# Shaping a minibinder against a prohead protease

An arginine stands out from the strands of this Eubacteriales prohead protease, offering a binder both a charged tip to pair with and a long stem to lie against. Our starting design, a 68-residue minibinder, meets it with an aspartate and a phenylalanine.

Target sequence: MISQLKKDLNDETITSICNKIFYYIKPEQEKADTYIEYRILTERESDFAGNKNLTETYYLQVDIFSYGNYKKLAQTVKNTLKSKGYISLSTDGDLYEEDTKLYHKIMRFSYKKFI

Starting binder: MSERLKRLLEELKKAGYVALIFDLGDVTVVDLYLPGKFRRPEKSVVVRSDEEMERVVEEFARKYLKRR

In silico complex, binder last:
């Protein structure tokens, strides 16, 4: 799952706006005015036939950090992942670190895989 | 959500903490942030009930708002 999310986030539609995309935590030595972090939150069995699940559902998080305007990037990430079969769940994670002037957009998705 | 949990969340919010609660159906993710440190939650927990969520939030509030 994580390799697929990495590939889908590195789509040209996203990378043409932001090519600083990191698994989980951006390394401190990497400098970026805008960057993306991604991770898996959890995995659940789903769509059972008797005692056997037919699918696995992955719950994913994509974070945008920016010292500037991130709204075009956030919409682009949502549109791109939705076109690739992700379901956008919630976006109520809008945070601002006043001391550093850093915006943090939290986006959450689900993705189903057949076993 | 209990009235006690609502009150605890409001007290945290007034002190500059942030709680993000995400319902996945059979589990819930609770992310709790320290004031001004919004890159990562100080506590991130998967809970299975409102009672478990209340205990997590209560423990966090007790640790960071006031000691008894």
């Amino acid at each position: 799952m994580i390799s697929q999310l990495k590939k889908d986030l590195n789509d040209e539609t996203i990378t043409s706006i932001c090519n600083k995309i990191f698994y989980y935590i951006k390394p401190e030595q990497e400098k970026a005015d805008t960057y993306i972090e991604y991770r898996i939150l959890t995995e659940r069995e789903s769509d059972f036939a008797g005692n056997k699940n037919l699918t696995e559902t992955y719950y994913l998080q994509v974070d945008i950090f920016s010292y500037g305007n991130y709204k075009k990037l956030a919409q682009t990430v949502k549109n791109t992942l939705k076109s690739k079969g992700y379901i956008s769940l919630s976006t109520d994670g809008d945070l601002y670190e006043e001391d550093t002037k850093l915006y943090h957009k939290i986006m959450r998705f689900s993705y189903k895989k057949f076993i | 959500m209990s009235e006690r949990l609502k009150r605890l969340l409001e007290e945290l919010k007034k002190a500059g903490y942030v709680a993000l609660i995400f319902d996945l159906g059979d589990v819930t993710v609770v992310d709790l942030y320290l004031p001004g440190k919004f890159r990562r939650p100080e506590k991130s927990v998967v809970v299975r009930s409102d009672e478990e969520m209340e205990r997590v939030v209560e423990e966090f509030a007790r640790k960071y708002l006031k000691r008894r």

That arginine is target Arg108. All structures and outcomes here are computed predictions, not laboratory measurements.

Each step makes one or more swaps in the parent, the best design so far, and is judged against it. Swaps always refer to binder residues.

## The salt bridges and the binder's loop

Problem 1. Binder Asp26 and Asp31 form salt bridges with target Arg44 and Arg108, respectively. Binder Tyr33 rests on target Leu95, and binder Phe38 lies along target Leu95, Tyr96 and Glu97. What does Asp26Arg/Asp31Asn/Tyr33Ala/Phe38Ile do?

Solution. It ranks far worse and is dropped. No reliable pose emerges, so new contacts cannot be read. Lost charge pairing and reduced aromatic packing are plausible causes, but no single swap can be blamed.

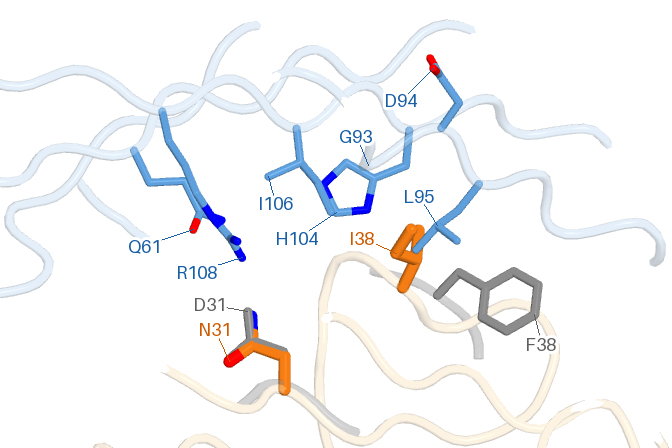
Phe38Ile and Asp31Asn overlaid on the parent's pose near target Leu95, His104 and Arg108, with old side chains gray, new ones orange and target residues blue. Here and below, any dashes link polar atoms that lie close in one sampled model; the description keeps to bonds found in a majority of the models.

Problem 2. Lys37, in a binder loop, only grazes target Glu97. How does Lys37Arg fare?

Solution. The ranking is about the same, and the parent stays. Arginine also just brushes Glu97, although binder Val27 gains contact with target Tyr59, and binder Val29 with target Arg108. One long, positive side chain seems to substitute for another.

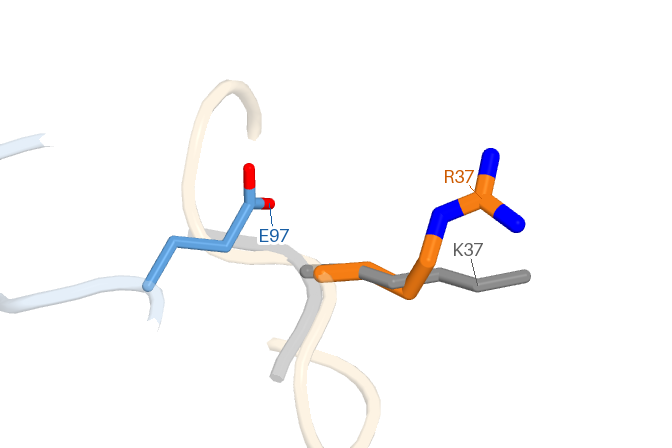
Lys37Arg beside target Glu97.

Problem 3. From that same glancing contact with target Glu97, what follows from Lys37Asn?

Solution. This swap is predicted to destabilize the complex and is discarded. Asparagine still skims Glu97. Elsewhere, binder Val29 meets target Arg108, while binder Asp26 loses its bridge to target Arg44. A positive charge near the glutamate may help, though the local contacts do not explain the result.

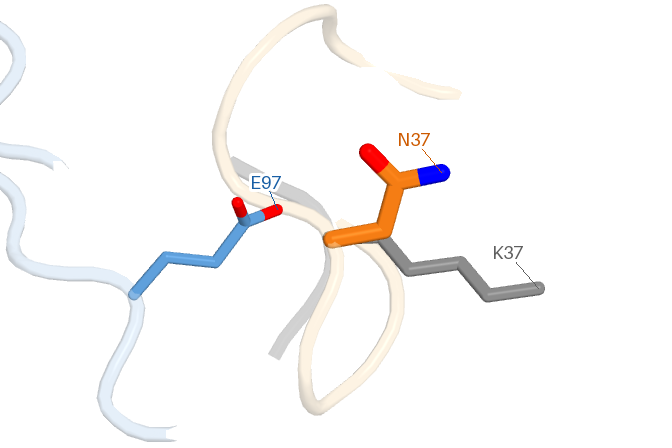
Lys37Asn beside target Glu97.

## The binder's strands and their surroundings

Problem 4. Phe22, on the binder's first strand, lies against target Leu89 and Arg108. What happens when Phe22Tyr adds a hydroxyl?

Solution. The design ranks level with the parent, which is retained. The ring now touches target Thr91 and Arg108, and binder Phe38 stops packing against target Glu97. Contacts appear to be rearranged without net benefit.

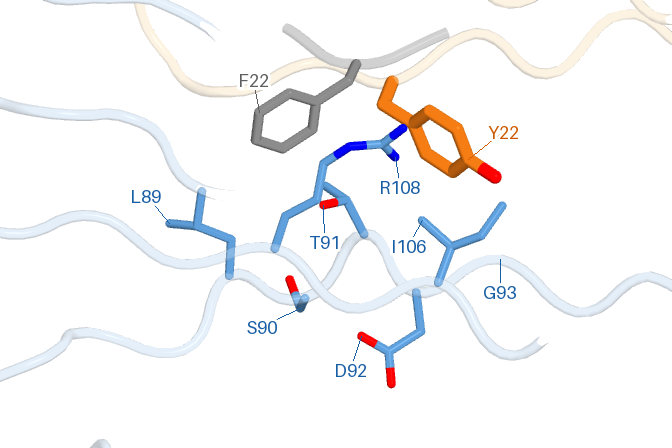
Phe22Tyr among target Leu89, Thr91 and Arg108.

Problem 5. Ser44, on the binder's third strand, scarcely reaches target Arg39. What is the effect of Ser44Glu?

Solution. It ranks better and becomes the parent. Glutamate forms a salt bridge with target Arg39, and binder Val46 settles against target Thr42. The gain probably comes from engaging this strand more fully, which need not depend on charge alone.

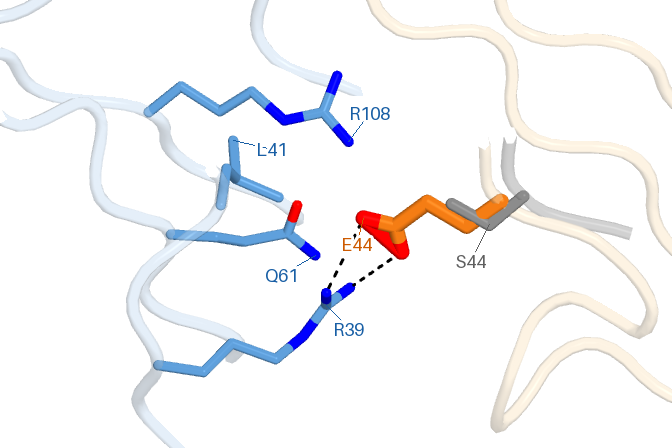
Ser44Glu with target Arg39, Leu41, Gln61 and Arg108.

Problem 6. Binder Asp23 grazes target Thr91, and binder Leu24 touches target Tyr59. Binder Phe38 covers target Leu95 and Tyr96, while binder Glu44 pairs with target Arg39. Where does Asp23Tyr/Leu24Val/Phe38Arg/Glu44Leu rank?

Solution. About even with the parent, so none of these swaps is kept. Tyrosine finds no lasting partner, valine touches target Leu89, and leucine trades the salt bridge for packing against target Leu41. Arginine lies along target Leu95, Tyr96 and Glu97 with the backbone hydrogen bonds intact. Gains and losses may cancel.

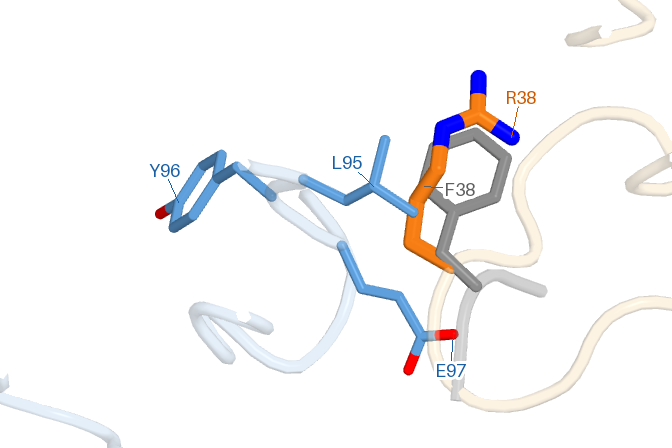
Phe38Arg along target Leu95, Tyr96 and Glu97.

Problem 7. Asp31, on the binder's second strand, pairs with target Arg108. What comes of lengthening it with Asp31Glu?

Solution. The variant ranks worse, so aspartate stays. Glutamate bridges to target Arg39 as well as Arg108, so the contacts alone do not account for the decline. Perhaps the longer, more flexible side chain costs more to hold in place.

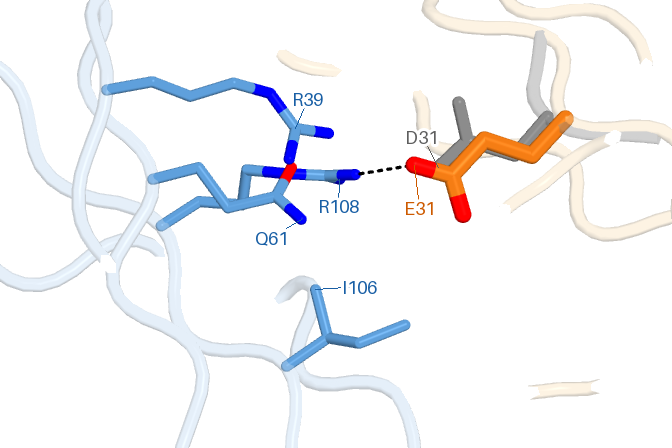
Asp31Glu near target Arg39, Gln61 and Arg108.

## The loop after the binder's second strand

Problem 8. Binder Phe38 rests on target Leu95 and Tyr96, with backbone hydrogen bonds to target Glu97 and His104. What does Phe38Ile do alone?

Solution. It is predicted to destabilize the complex and is set aside. Isoleucine touches all of these residues, but the backbone bond to Glu97 disappears. Branching so near the main chain may disturb the loop's fit.

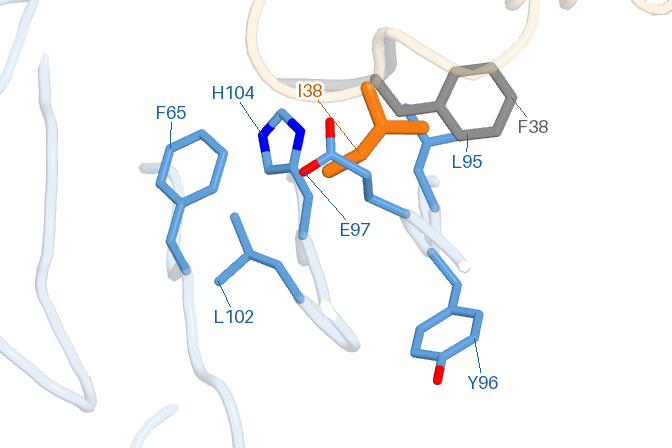
Phe38Ile among target Leu95, Tyr96, Glu97 and His104.

Problem 9. Binder Arg40 leans on target Ile25 and forms a salt bridge with target Glu37. How does Arg40Ala compare?

Solution. Alanine ranks worse, and arginine remains. The small methyl group makes no persistent contact with the target, suggesting that arginine's reach, its charge or both help anchor the loop.

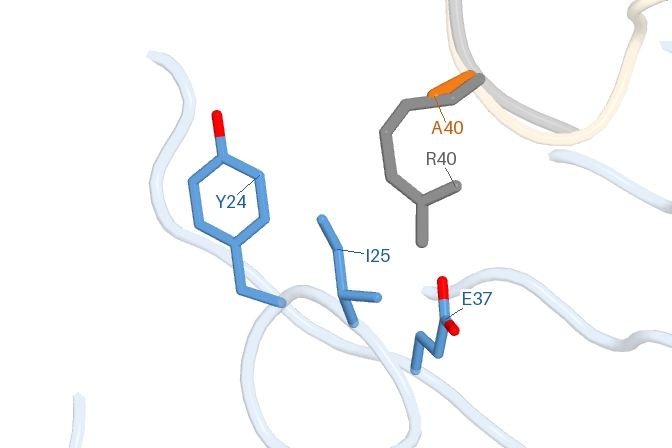
Arg40Ala facing target Tyr24, Ile25 and Glu37.

Problem 10. Return to the binder's ring over target Leu95 and Tyr96. What would you expect of Phe38Tyr?

Solution. The ranking hardly moves, leaving the parent in place. Tyrosine covers target Leu95, Tyr96 and Glu97 and preserves the backbone bonds to target Glu97 and His104. Its ring probably does the same job, with little added by the hydroxyl.

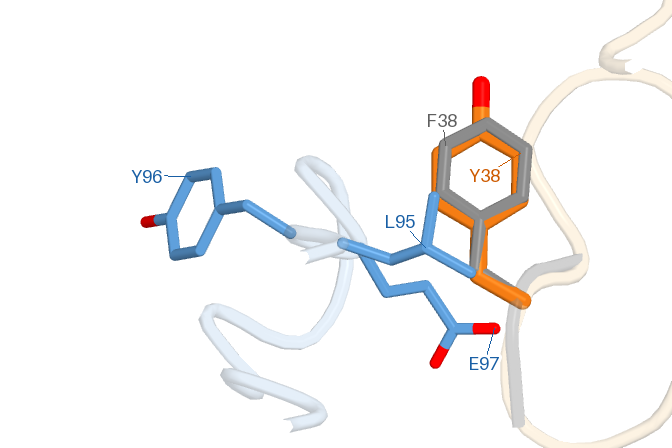
Phe38Tyr over target Leu95, Tyr96 and Glu97.

## Across the target's strands

Problem 11. Binder Glu44 holds a salt bridge to target Arg39. How does the complex respond to Glu44Trp?

Solution. Its predicted stability is essentially unchanged, and glutamate is kept. Tryptophan lies against target Arg39 and Leu41 and hydrogen bonds to target Tyr24, while packing shifts around binder positions 22, 24 and 26. These contacts may make up for the missing charge pair.

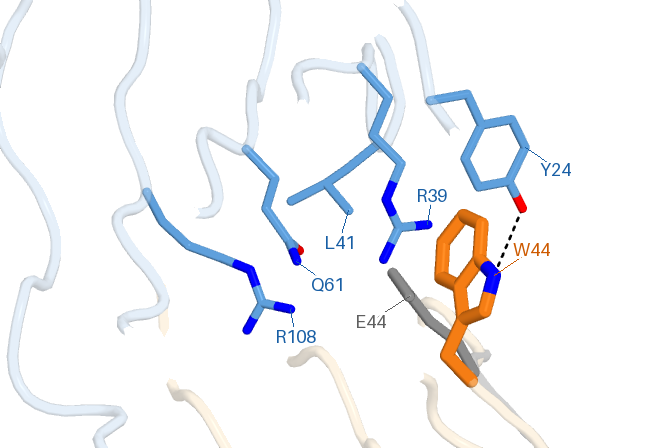
Glu44Trp near target Tyr24, Arg39 and Leu41.

Problem 12. In the current parent, binder Phe22 sits against target Thr91 and Arg108. What does Phe22Gln bring?

Solution. The swap is predicted to stabilize the complex and is carried forward. Glutamine still touches target Thr91, and it hydrogen bonds to target Arg108 and the backbone of target Ser90. An amide, able to both donate and accept hydrogen bonds, seems to suit this polar patch better than either aromatic ring.

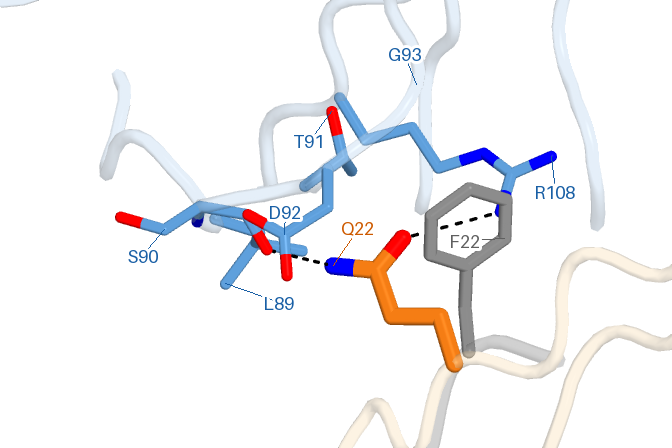
Phe22Gln among target Ser90, Thr91 and Arg108.

Problem 13. Binder Phe38 still covers target Leu95 and Tyr96. How does an amide fare here, in Phe38Asn?

Solution. It ranks worse and is not adopted. Asparagine keeps the backbone bonds and the Leu95 contact, but hydrogen bonds to the backbone of target Tyr96 instead of packing against that residue. This position likely prefers a larger side chain that can spread along the strand.

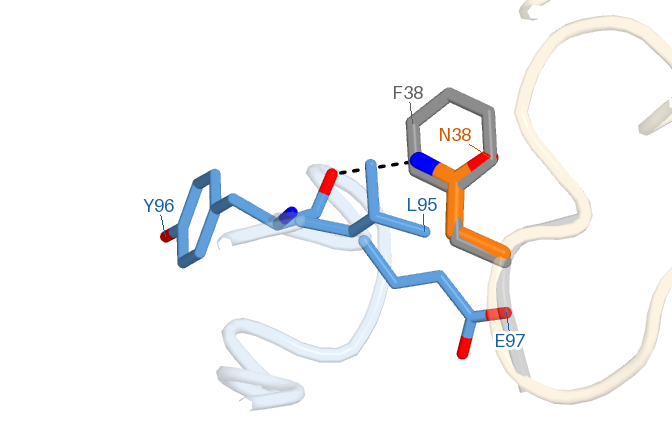
Phe38Asn beside target Leu95, Tyr96 and Glu97.

Problem 14. Binder Glu44 now pairs with target Arg39 and Arg108. What happens when Glu44Ser restores the starting residue?

Solution. The two designs rank alike, so glutamate stays. Serine, which scarcely reached target Arg39 at the start, now hydrogen bonds to it. That may be enough with binder Gln22 present, a reminder that a swap's value can depend on its parent.

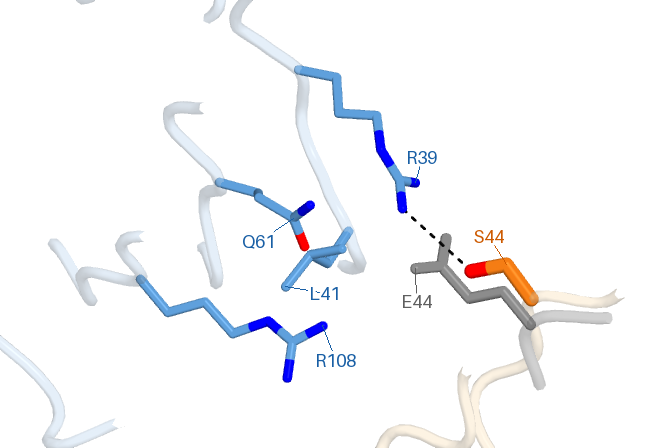
Glu44Ser with target Arg39, Leu41 and Arg108.

## Around target Tyr59 and Thr42

Problem 15. Binder Gln22 hydrogen bonds to target Ser90 and Arg108, and binder Glu44 pairs with target Arg39 and Arg108. Binder Leu24 and Val27 touch target Tyr59 and Arg44, respectively. What results from Gln22Leu/Leu24Ile/Val27Phe/Glu44Asp?

Solution. The combination ranks worse, and the parent stands. Leucine meets target Leu89 and Thr91 without glutamine's hydrogen bonds, aspartate reaches only target Arg39, and isoleucine and phenylalanine keep their predecessors' partners. Binder Val18 gains contact with target Leu95, but binder Asp26, Val29 and Val46 lose their respective links to target Tyr59, Arg108 and Thr42. The lost polar contacts may matter, though the swaps cannot be separated.

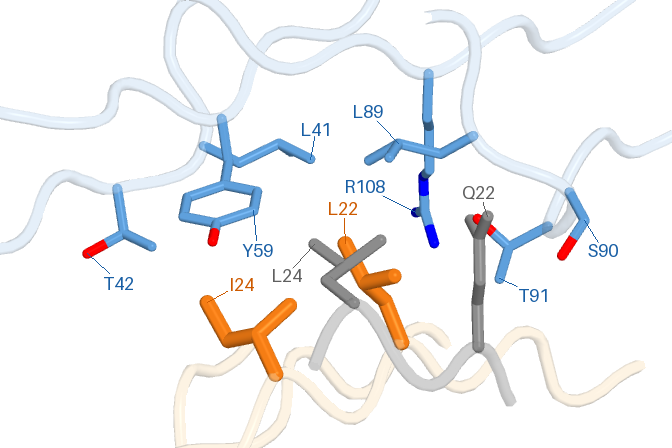
Gln22Leu and Leu24Ile near target Tyr59, Leu89, Thr91 and Arg108.

Problem 16. Binder Tyr17, in a loop, and Asp23, on the first strand, have no stable target partners. Binder Leu24 touches target Tyr59, and binder Val46 touches target Thr42. What results from Tyr17Phe/Asp23Pro/Leu24Ile/Val46Leu?

Solution. Together they are predicted to stabilize the complex, and all are kept. Phenylalanine and proline make no lasting target contact, while isoleucine and leucine inherit the old partners. Binder Gln22 gains a hydrogen bond to target Thr91, and target Tyr59 now bonds to the backbone of binder Gly25 instead of to binder Asp26. Binder Val27 leaves target Arg44, and binder Glu44 loses its bridge to target Arg108. The first strand may sit more favorably, but no individual swap can take the credit.

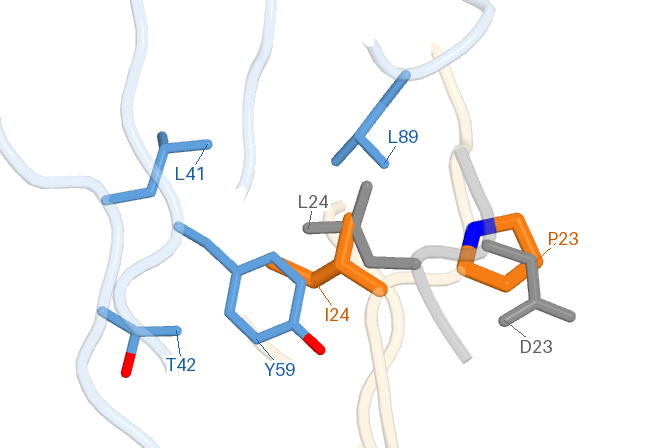
Leu24Ile and Asp23Pro with target Leu41, Thr42, Tyr59 and Leu89.

## The whole interface

The best design comes from step 16 and carries Tyr17Phe/Phe22Gln/Asp23Pro/Leu24Ile/Ser44Glu/Val46Leu. It ranks far better than the start, and its interface is predicted with confidence.

Final binder: MSERLKRLLEELKKAGFVALIQPIGDVTVVDLYLPGKFRRPEKEVLVRSDEEMERVVEEFARKYLKRR

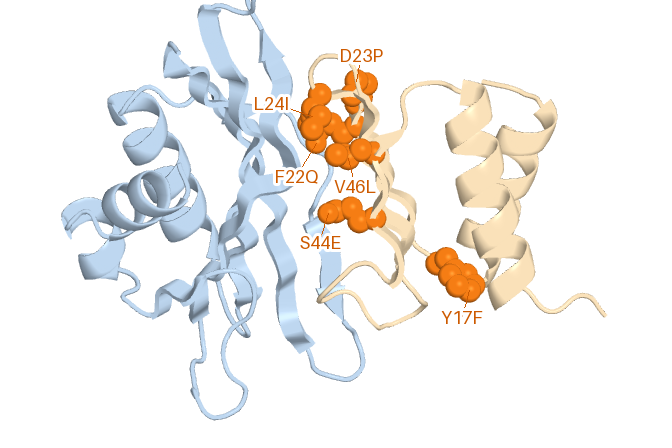
The final complex, with the target pale blue, the binder pale orange and side chains that differ from the start as orange spheres.

Around target Arg108, the predictions favor polar partners: glutamine at binder position 22, which also bonds to target Ser90 and Thr91, and the short acid aspartate at binder position 31. In the binder's loop, they favor a long positive residue at 37, an aromatic ring at 38 over target Leu95 and Tyr96, and arginine at 40 reaching target Ile25 and Glu37. Arginine may also serve at 38, though it appears only alongside other swaps.

Binder position 44 is more tolerant, accepting different side chains that engage target Arg39 or Leu41. The best design also pairs binder Asp26 with target Arg44 and sets aliphatic residues at binder positions 24 and 46 against target Tyr59 and Thr42, although none of these is tested alone.

In the binder, the predictions argue against glutamate at 31, asparagine at 37, isoleucine or asparagine at 38, and alanine at 40, and most strongly against removing the acids at 26 and 31 together with the rings at 33 and 38.